# Side-chain swaps in a nanobody against a salmonid SUN domain-containing protein

The target is a SUN domain-containing protein from Salmoninae, possibly a single domain of it: MTVALSHPVHVTHVTMEHISTAVSPTGHIDSAPKDFAVYGMTTDSEEGTLLGTFMFNQAGDPIQTFKLPNPNSVYRYVELRILSNWGHQDYTCVYRFRVHGQMPSA

The starting nanobody, numbered sequentially and not by an antibody scheme, is: QVQLVETGGGLVQPGGSLKLSCAASGSTSNIFSMGWYRQAPGKQRELVATMLRDIPLYSEDSVKGRFTISRDNAKNTVYLQMNSLKPEDTAVYYCNARAYTGTQQEYWGQGTQVTVSS

The predicted pose of the binder on its target:
């Protein structure tokens, strides 16, 4: 999944939101994302630069924010690659993915 | 608490190879990612490669073609095989580990110097 930013920014954080058990089709959260990687890009059609690796915790808050280890480069696009889920064999559910950043110096 | 110890750095000629090792000790069962960053003089520290669980991830294509990250789970050790080394690979290489203990935790090694020079 690729998010286009309205302006190139120093990407500092990402937020992953999962559907609660109350809205899950099965009443389970096995479809929650688990391991994921975040890539930054300057165009929407290129391979990105790996910005960080994270784990969404099934037992944690449904909204989790992750700090990028070294958020010094500027990107126009951010790609989310979900590499595993918490046990669902068919699909992974993401309610929302947000990118946070700071405007570069003019 | 996690402690990380890097070994394997050194001086090598262009085109040469090195293998870095990072051994983790302490509360290692909560580690979900282990990998390598590097920092060249006057540059920002940058991600090189990491093992996300058992999945190797590389920062960019130029690294992916020359570097290989691997792990030995029995030893809680991650390796970086660096081939076809170039002067621009000269940096201090830092081991990094990410763990979850209710919050995301990050640990760093002290670094090992890699110098690629003729």
């Amino acid at each position: 999944m690729t998010v286009a930013l309205s302006h190139p920014v120093h990407v500092t954080h990402v937020t992953m939101e999962h559907i609660s058990t109350a809205v899950s089709p099965t009443g389970h959260i096995d479809s929650a994302p688990k391991d994921f990687a975040v890539y930054g890009m300057t165009t929407d059609s290129e391979e990105g630069t790996l910005l960080g690796t994270f784990m969404f915790n099934q037992a944690g808050d449904p909204i989790q924010t992750f700090k990028l280890p070294n958020p010094n480069s500027v990107y126009r696009y951010v790609e989310l690659r979900i590499l595993s889920n918490w046990g669902h064999q068919d699909y992974t559910c993401v309610y929302r993915f947000r990118v946070h950043g700071q405007m570069p110096s003019a | 608490q996690v402690q990380l110890v890097e070994t394997g750095g050194g001086l090598v000629q262009p085109g040469g190879s090195l293998k870095l090792s990072c051994a983790a000790s302490g509360s290692t069962s909560n580690i979900f990612s282990m990998g390598w960053y590097r920092q060249a003089p006057g540059k920002q520290r940058e991600l090189v490669a990491t093992m996300l669980r058992d999945i190797p991830l590389y920062s960019e294509d130029s690294v992916k073609g020359r570097f290989t990250i691997s792990r030995d789970n029995a030893k809680n050790t991650v390796y970086l095989q660096m081939n076809s080394l170039k002067p621009e690979d000269t940096a201090v290489y830092y081991c990094n580990a990410r763990a979850y203990t209710g919050t995301q935790q990050e640990y760093w090694g002290q670094g090992t110097q890699v110098t690629v020079s003729s």

Every structure and binding effect described here is computed, and none has been measured.

1. Arg53→Trp/Arg98→Phe/Glu106→Phe greatly underperforms the starting nanobody in silico. Originally, Arg53 in CDR2 forms a salt bridge with the target's Asp35, Arg98 in CDR3 hydrogen-bonds to the backbone of target Thr53, and Glu106 has no lasting contact. The variant cannot be placed reliably on the target. Trading polar anchors for bulky rings is a plausible cause, but the swaps cannot be judged separately.

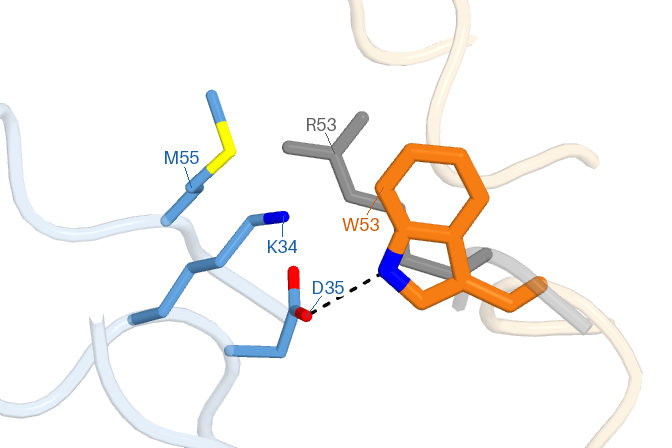
Arg53→Trp beside target Lys34, Asp35 and Met55, with the old side chain in gray, the new one in orange and target residues in blue. Dashes in these pictures mark polar contacts in a single prediction; the text goes by what most predictions agree on, which may be fewer bonds.

2. With Arg53→Tyr alone, the prediction is essentially unchanged. Tyrosine replaces the salt bridge to target Asp35 with a hydrogen bond and removes a positive charge from beside target Lys34. These effects may offset each other, suggesting that this CDR2 position can do without a charge if it still reaches Asp35. The starting nanobody remains the best design so far.

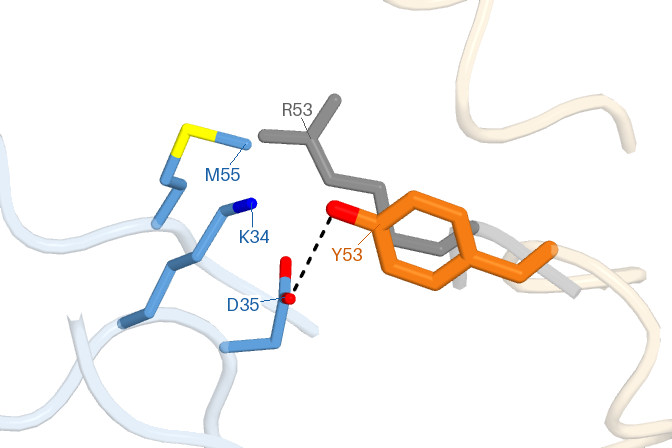
Arg53→Tyr with target Lys34, Asp35 and Met55.

3. Leu57→Ile/Ser59→Asn, both in CDR2, comes out behind in the prediction. The binder's Leu57 lies loosely against target Ala37, Tyr39, Leu50, Thr53 and Leu83, while Ser59 pairs backbone to backbone with that same Leu50. The variant's binding mode is too uncertain to show which swap does the harm.

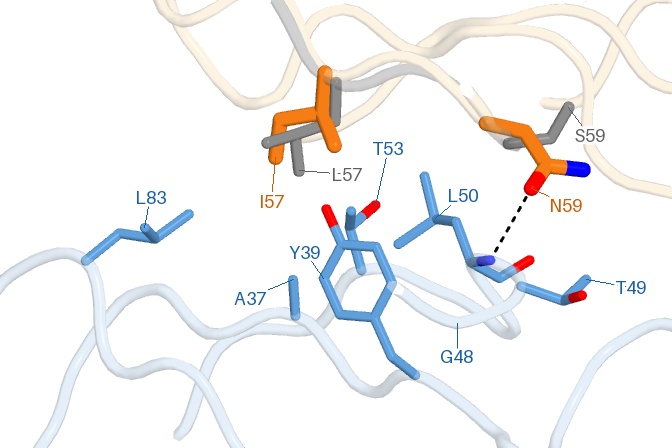
Leu57→Ile/Ser59→Asn among target Ala37, Tyr39, Leu50, Thr53 and Leu83.

4. For Ser33→Tyr/Leu57→Phe/Gln104→Ile, the predicted effect is strongly negative. Ser33 in CDR1 had hydrogen-bonded to target Thr53, and Gln104 in CDR3 to the backbone of target Met55 while resting on target Phe66. No dependable arrangement emerges for the variant. The new rings may crowd the target's strands, and isoleucine lacks glutamine's hydrogen-bonding amide.

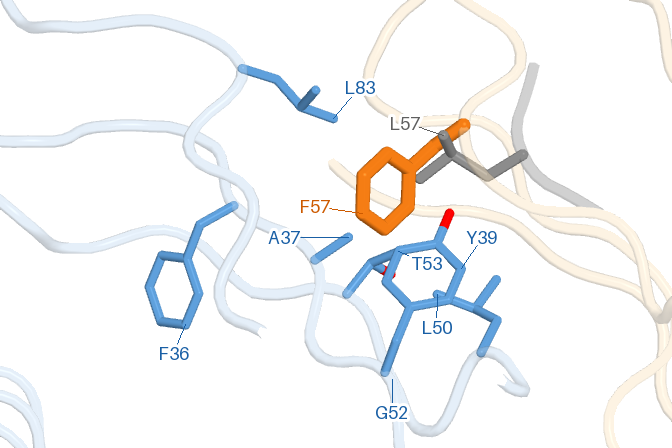
Leu57→Phe, overlaid on the earlier design's pose, near target Ala37, Tyr39, Leu50 and Leu83.

5. Ser33→Arg/Ser59→Phe is predicted to bind much more weakly. The small serines had bonded to target Thr53 and Leu50, respectively, and with large replacements the nanobody finds no well-defined position. This is another setback involving a bulky residue at binder position 33, hinting at limited room, although neither design tests that site alone.

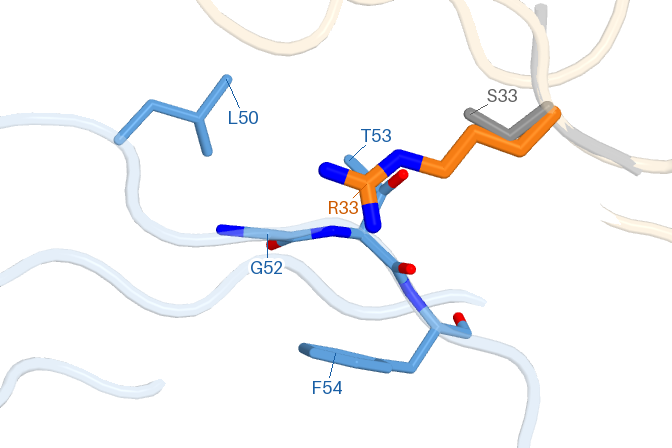
Ser33→Arg, overlaid on the earlier design's pose, near target Leu50, Thr53 and Phe54.

6. Tyr100→Ser outperforms the starting nanobody in silico. This CDR3 tyrosine lay against target Met55 and Asn57 and hydrogen-bonded to the latter, whereas serine keeps only the Met55 contact. The contacts therefore do not explain the gain, though a smaller side chain might let the loop settle more easily. Ser100 is carried forward in the new best design so far.

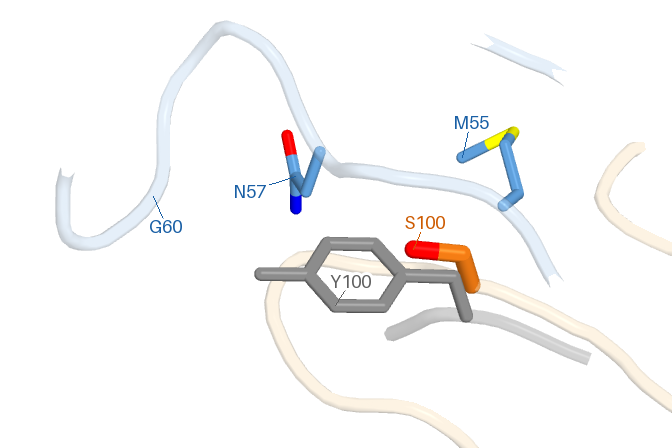
Tyr100→Ser with target Met55, Asn57 and Gly60.

7. Arg53→His falls far behind the best design so far in the prediction. The salt bridge to target Asp35 gives way to a complex that cannot be modelled with confidence. Since tyrosine was tolerated at this CDR2 position, lost charge is unlikely to be the whole reason. Histidine is shorter than either residue and may fail to reach the carboxylate.

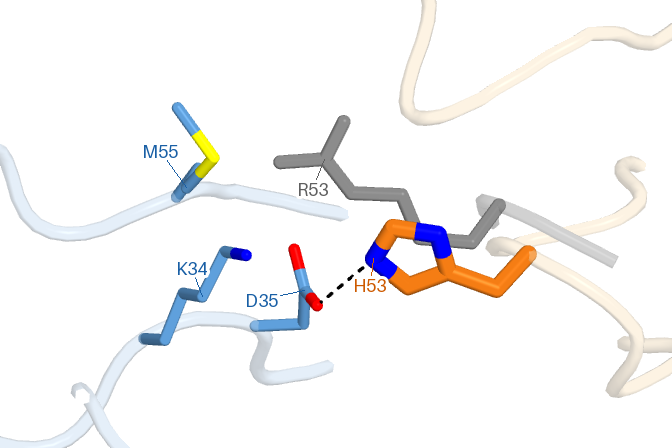
Arg53→His with target Lys34, Asp35 and Met55.

8. Phe32→Leu/Arg53→Ser/Ser59→Gly has a large negative predicted effect. The swaps remove the CDR1 ring that covered target Phe54 and Met55, shorten the side chain facing target Asp35, and make the backbone flexible where it paired with target Leu50. The resulting placement is unreliable, and any of these changes could contribute.

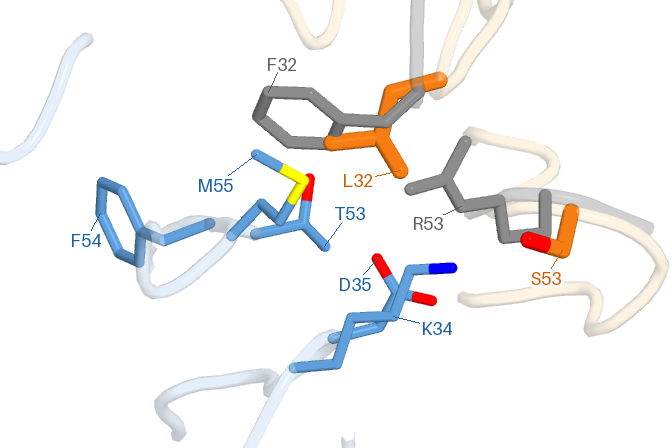
Phe32→Leu/Arg53→Ser near target Lys34, Asp35, Phe54 and Met55.

9. Leu57→Gln/Tyr58→Ser/Gln104→Tyr underperforms in silico. In CDR2, Gln57 fits more closely against target Ala37, Leu50 and Thr53 and hydrogen-bonds to target Tyr39, while position 58 stays marginal. Tyr104 preserves the CDR3 contacts with target Met55 and Phe66. However, binder Ser59 loses its backbone-to-backbone pairing with target Leu50, and binder Arg98 its bond to target Thr53. The local gains may come at the expense of the wider fit.

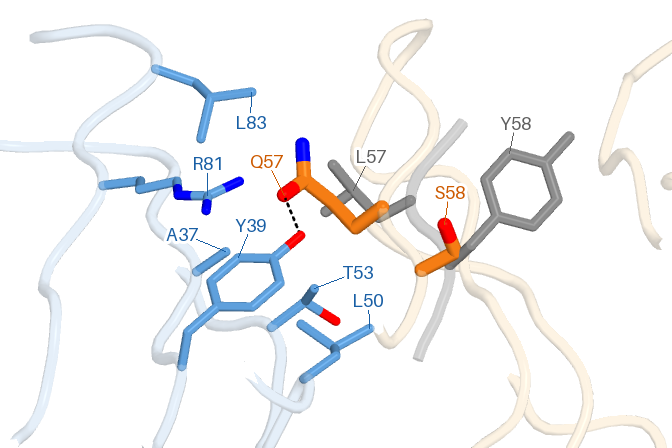
Leu57→Gln/Tyr58→Ser among target Ala37, Tyr39, Leu50, Thr53 and Leu83.

10. With Arg53→Gly/Leu57→Ile, the nanobody is predicted to bind far more weakly, and its position on the target is unresolved. Glycine has no side chain to offer target Asp35, consistent with a need for reach at this CDR2 site. Isoleucine, replacing a loosely engaged leucine, also appeared in the setback of design 3 and may share the blame.

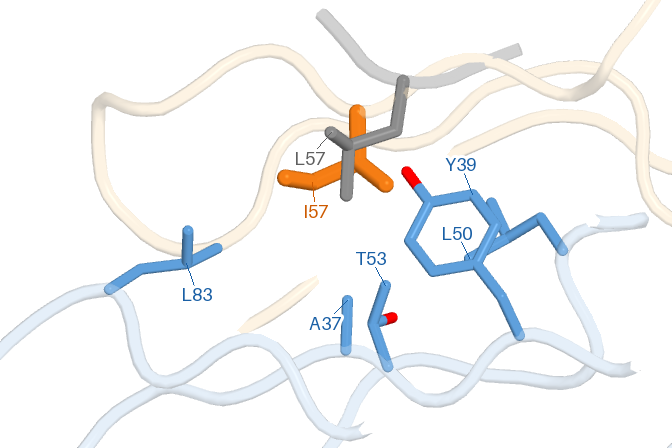
Leu57→Ile among target Ala37, Tyr39, Leu50, Thr53 and Leu83.

11. The predicted effect of Thr50→Pro/Ile55→Leu/Ser59→Thr, all in CDR2, is negative. Pro50 keeps the contact with target Thr53 and adds target Leu50, while the binder's Leu55 meets target Leu83 as isoleucine did. Thr59 touches target Leu50 but no longer pairs with its backbone. That loss, or the constraint proline places on the binder's backbone, could outweigh the added packing.

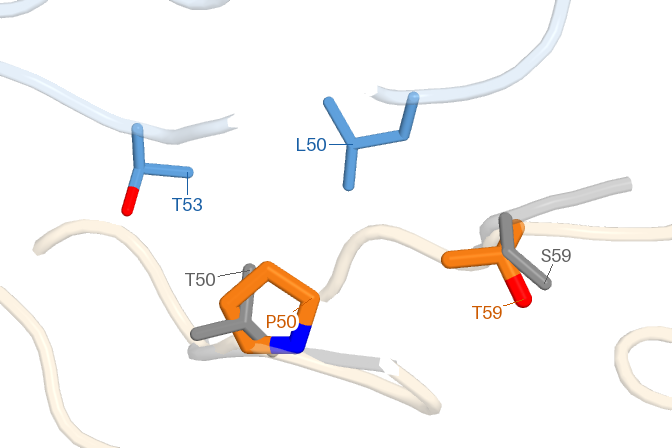
Thr50→Pro/Ser59→Thr beside target Leu50 and Thr53.

12. Tyr58→Arg/Ser59→Arg/Gly102→Glu is predicted to bind more weakly. In CDR2, Arg58 only grazes target Tyr39 and Leu50, as tyrosine did, and Arg59 gives up the backbone pairing with that leucine. In CDR3, Glu102 loses glycine's backbone hydrogen bond to target Asn57. The new charges find no salt bridges, so little appears to compensate for these losses.

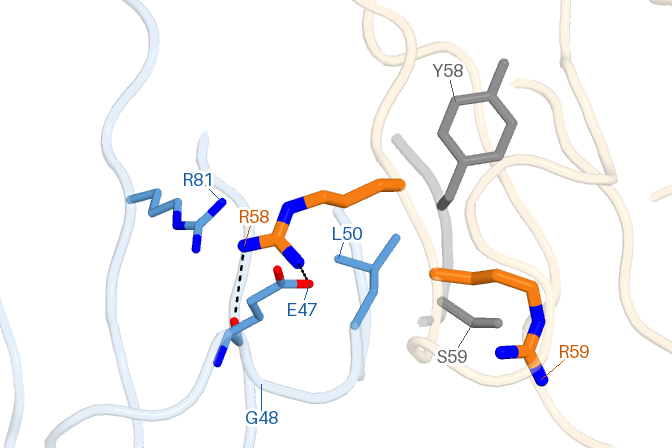
Tyr58→Arg/Ser59→Arg near target Glu47, Leu50 and Arg81.

13. Phe32→Leu on its own comes out behind in the prediction. Leucine still reaches from CDR1 to target Phe54 and Met55. Elsewhere, binder Leu52 leaves target Leu83 and binder Glu106 meets target Pro69. Because position 32 keeps its partners, the likely difference is the quality of the fit: a flat aromatic ring may cover this stretch of strand better than a smaller, branched side chain.

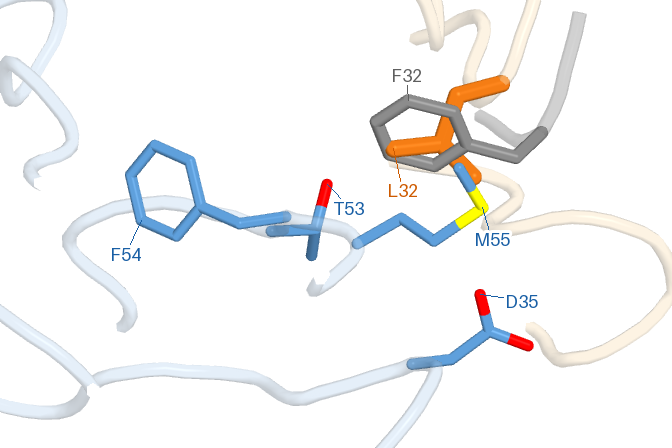
Phe32→Leu with target Asp35, Thr53, Phe54 and Met55.

14. Phe32→Tyr/Thr50→Phe is predicted to bind more tightly. Tyr32 retains the aromatic contact with target Phe54 and Met55 and adds a hydrogen bond to the Met55 backbone. Phe50 in CDR2 only brushes target Thr53, which threonine contacted more firmly. Binder Ser100 gains contact with target Asn57, while binder Arg98 loses its bond to target Thr53. Tyrosine's new bond may help, but neither swap is isolated. Both enter the best design so far.

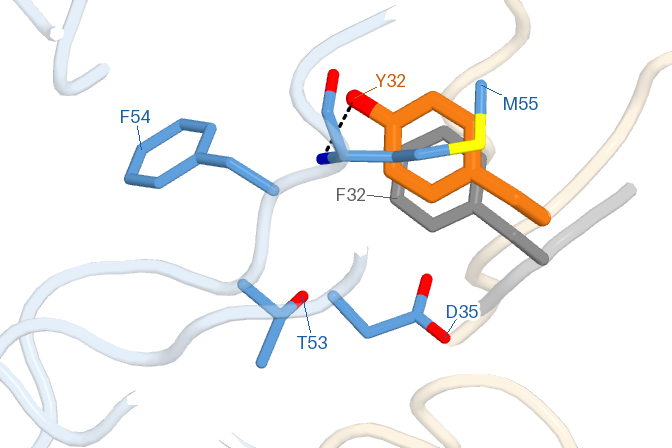
Phe32→Tyr with target Asp35, Thr53, Phe54 and Met55.

15. Tyr32→Phe/Arg98→Asn/Glu106→Ile comes out ahead of design 14 in the prediction. The restored Phe32 gives up the hydrogen bond but spans target Thr53, Phe54 and Met55. In CDR3, Asn98 largely withdraws from the target, whereas arginine had touched its Phe54. Ile106 settles against target Pro69, which glutamate only skimmed, and binder Phe50 now meets target Leu50. A nonpolar side chain should suit the proline ring, though the gain belongs to the combination. All three swaps are carried forward.

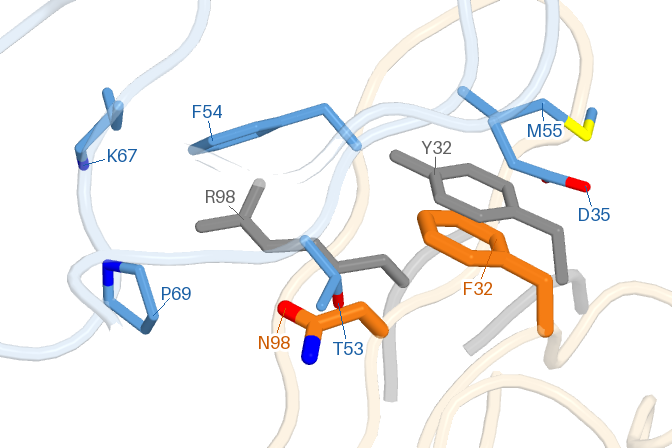
Tyr32→Phe/Arg98→Asn near target Thr53, Phe54, Met55 and Pro69.

16. Phe32→Ile/Asn98→Ile/Ser100→Asn underperforms design 15 by a wide margin in silico and yields no trustworthy complex. The CDR3 residues Asn98 and Ser100 had only slight contact with the target, whereas Phe32 lay across target Thr53, Phe54 and Met55. Given the result with leucine, losing that ring is a reasonable suspect, although the CDR3 swaps could also disturb their loop.

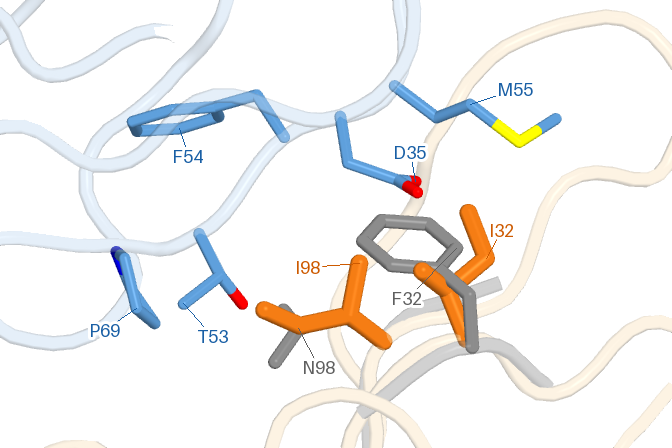
Phe32→Ile/Asn98→Ile, overlaid on the earlier design's pose, near target Thr53, Phe54, Met55 and Pro69.

17. For Phe32→Tyr/Ile106→Glu, the predicted effect is sharply negative. Tyr32 keeps target Phe54 and Met55 but loses target Thr53. Glu106 still touches target Pro69, now setting a charge against a nonpolar ring, while binder Gln104 and Trp108 lose contact with target Lys67 and Asn70, respectively. This end of CDR3 appears to loosen. The variant differs from design 14 only by Asn98, suggesting that asparagine alone does not account for the gain in design 15.

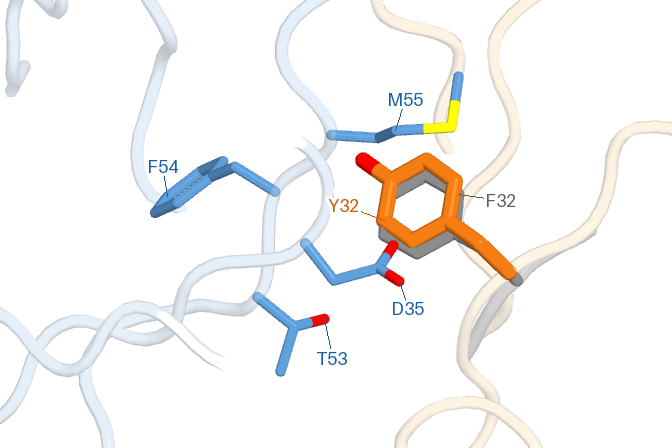
Phe32→Tyr with target Asp35, Thr53, Phe54 and Met55.

18. Phe32→Tyr/Ser59→Phe/Gly102→Pro comes out level with design 15 in the prediction and is not carried forward. Tyr32 covers target Phe54 and Met55 and hydrogen-bonds to the backbone of target Thr53. Binder position 59 has no stable contact before or after, which may explain why a ring is tolerated here, and Pro102 preserves the backbone bond to target Asn57. Tyrosine's acceptability in this setting points to Ile106→Glu as the likelier problem in design 17.

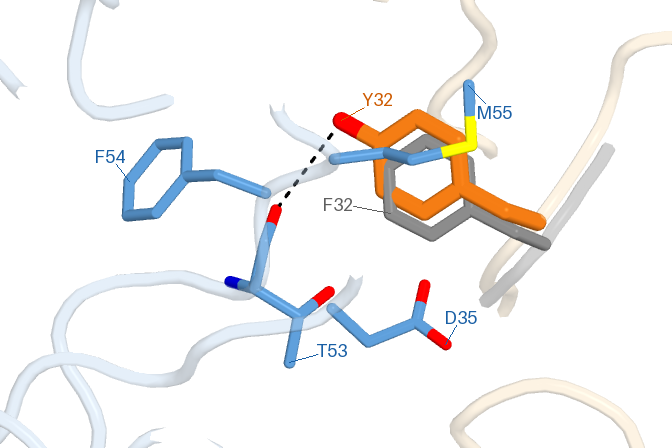
Phe32→Tyr with target Asp35, Thr53, Phe54 and Met55.

The best design overall is design 15, which carries Thr50→Phe/Arg98→Asn/Tyr100→Ser/Glu106→Ile relative to the start. It far outperforms the starting nanobody in silico, and its interface is predicted with confidence.

Its sequence is: QVQLVETGGGLVQPGGSLKLSCAASGSTSNIFSMGWYRQAPGKQRELVAFMLRDIPLYSEDSVKGRFTISRDNAKNTVYLQMNSLKPEDTAVYYCNANASTGTQQIYWGQGTQVTVSS

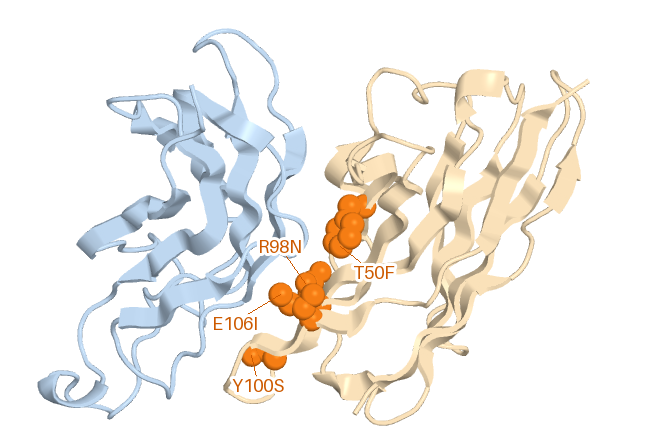
The final complex, with the target in pale blue, the binder in pale orange and side chains that differ from the start as orange spheres.

Against this target, the predictions favor an aromatic ring, phenylalanine or in some settings tyrosine, at binder position 32 over the target's Thr53–Met55 strand. They also favor a long side chain at binder position 53 that can bond to target Asp35, with arginine and tyrosine performing alike. Serine is preferred to tyrosine at binder position 100. With less certainty, because they arose in combinations, the predictions favor nonpolar residues at binder positions 50 and 106, facing target Leu50 and Thr53 and target Pro69, respectively.

Unchanged residues complete the modelled interface. Binder Ser33 hydrogen-bonds to target Thr53, Gly102 to target Asn57, and Gln104 to the backbone of target Lys67. In the framework, Tyr37, Gln44, Arg45 and Trp108 hold the target's Pro69–Asn72 loop, and Lys64 forms a salt bridge with target Glu47.

The predictions disfavor histidine at binder position 53 and leucine at 32, each tested alone. Combined swaps also argue, more tentatively, against very small residues at 53, isoleucine at 32 or 57, bulk at 33 and a return to glutamate at 106.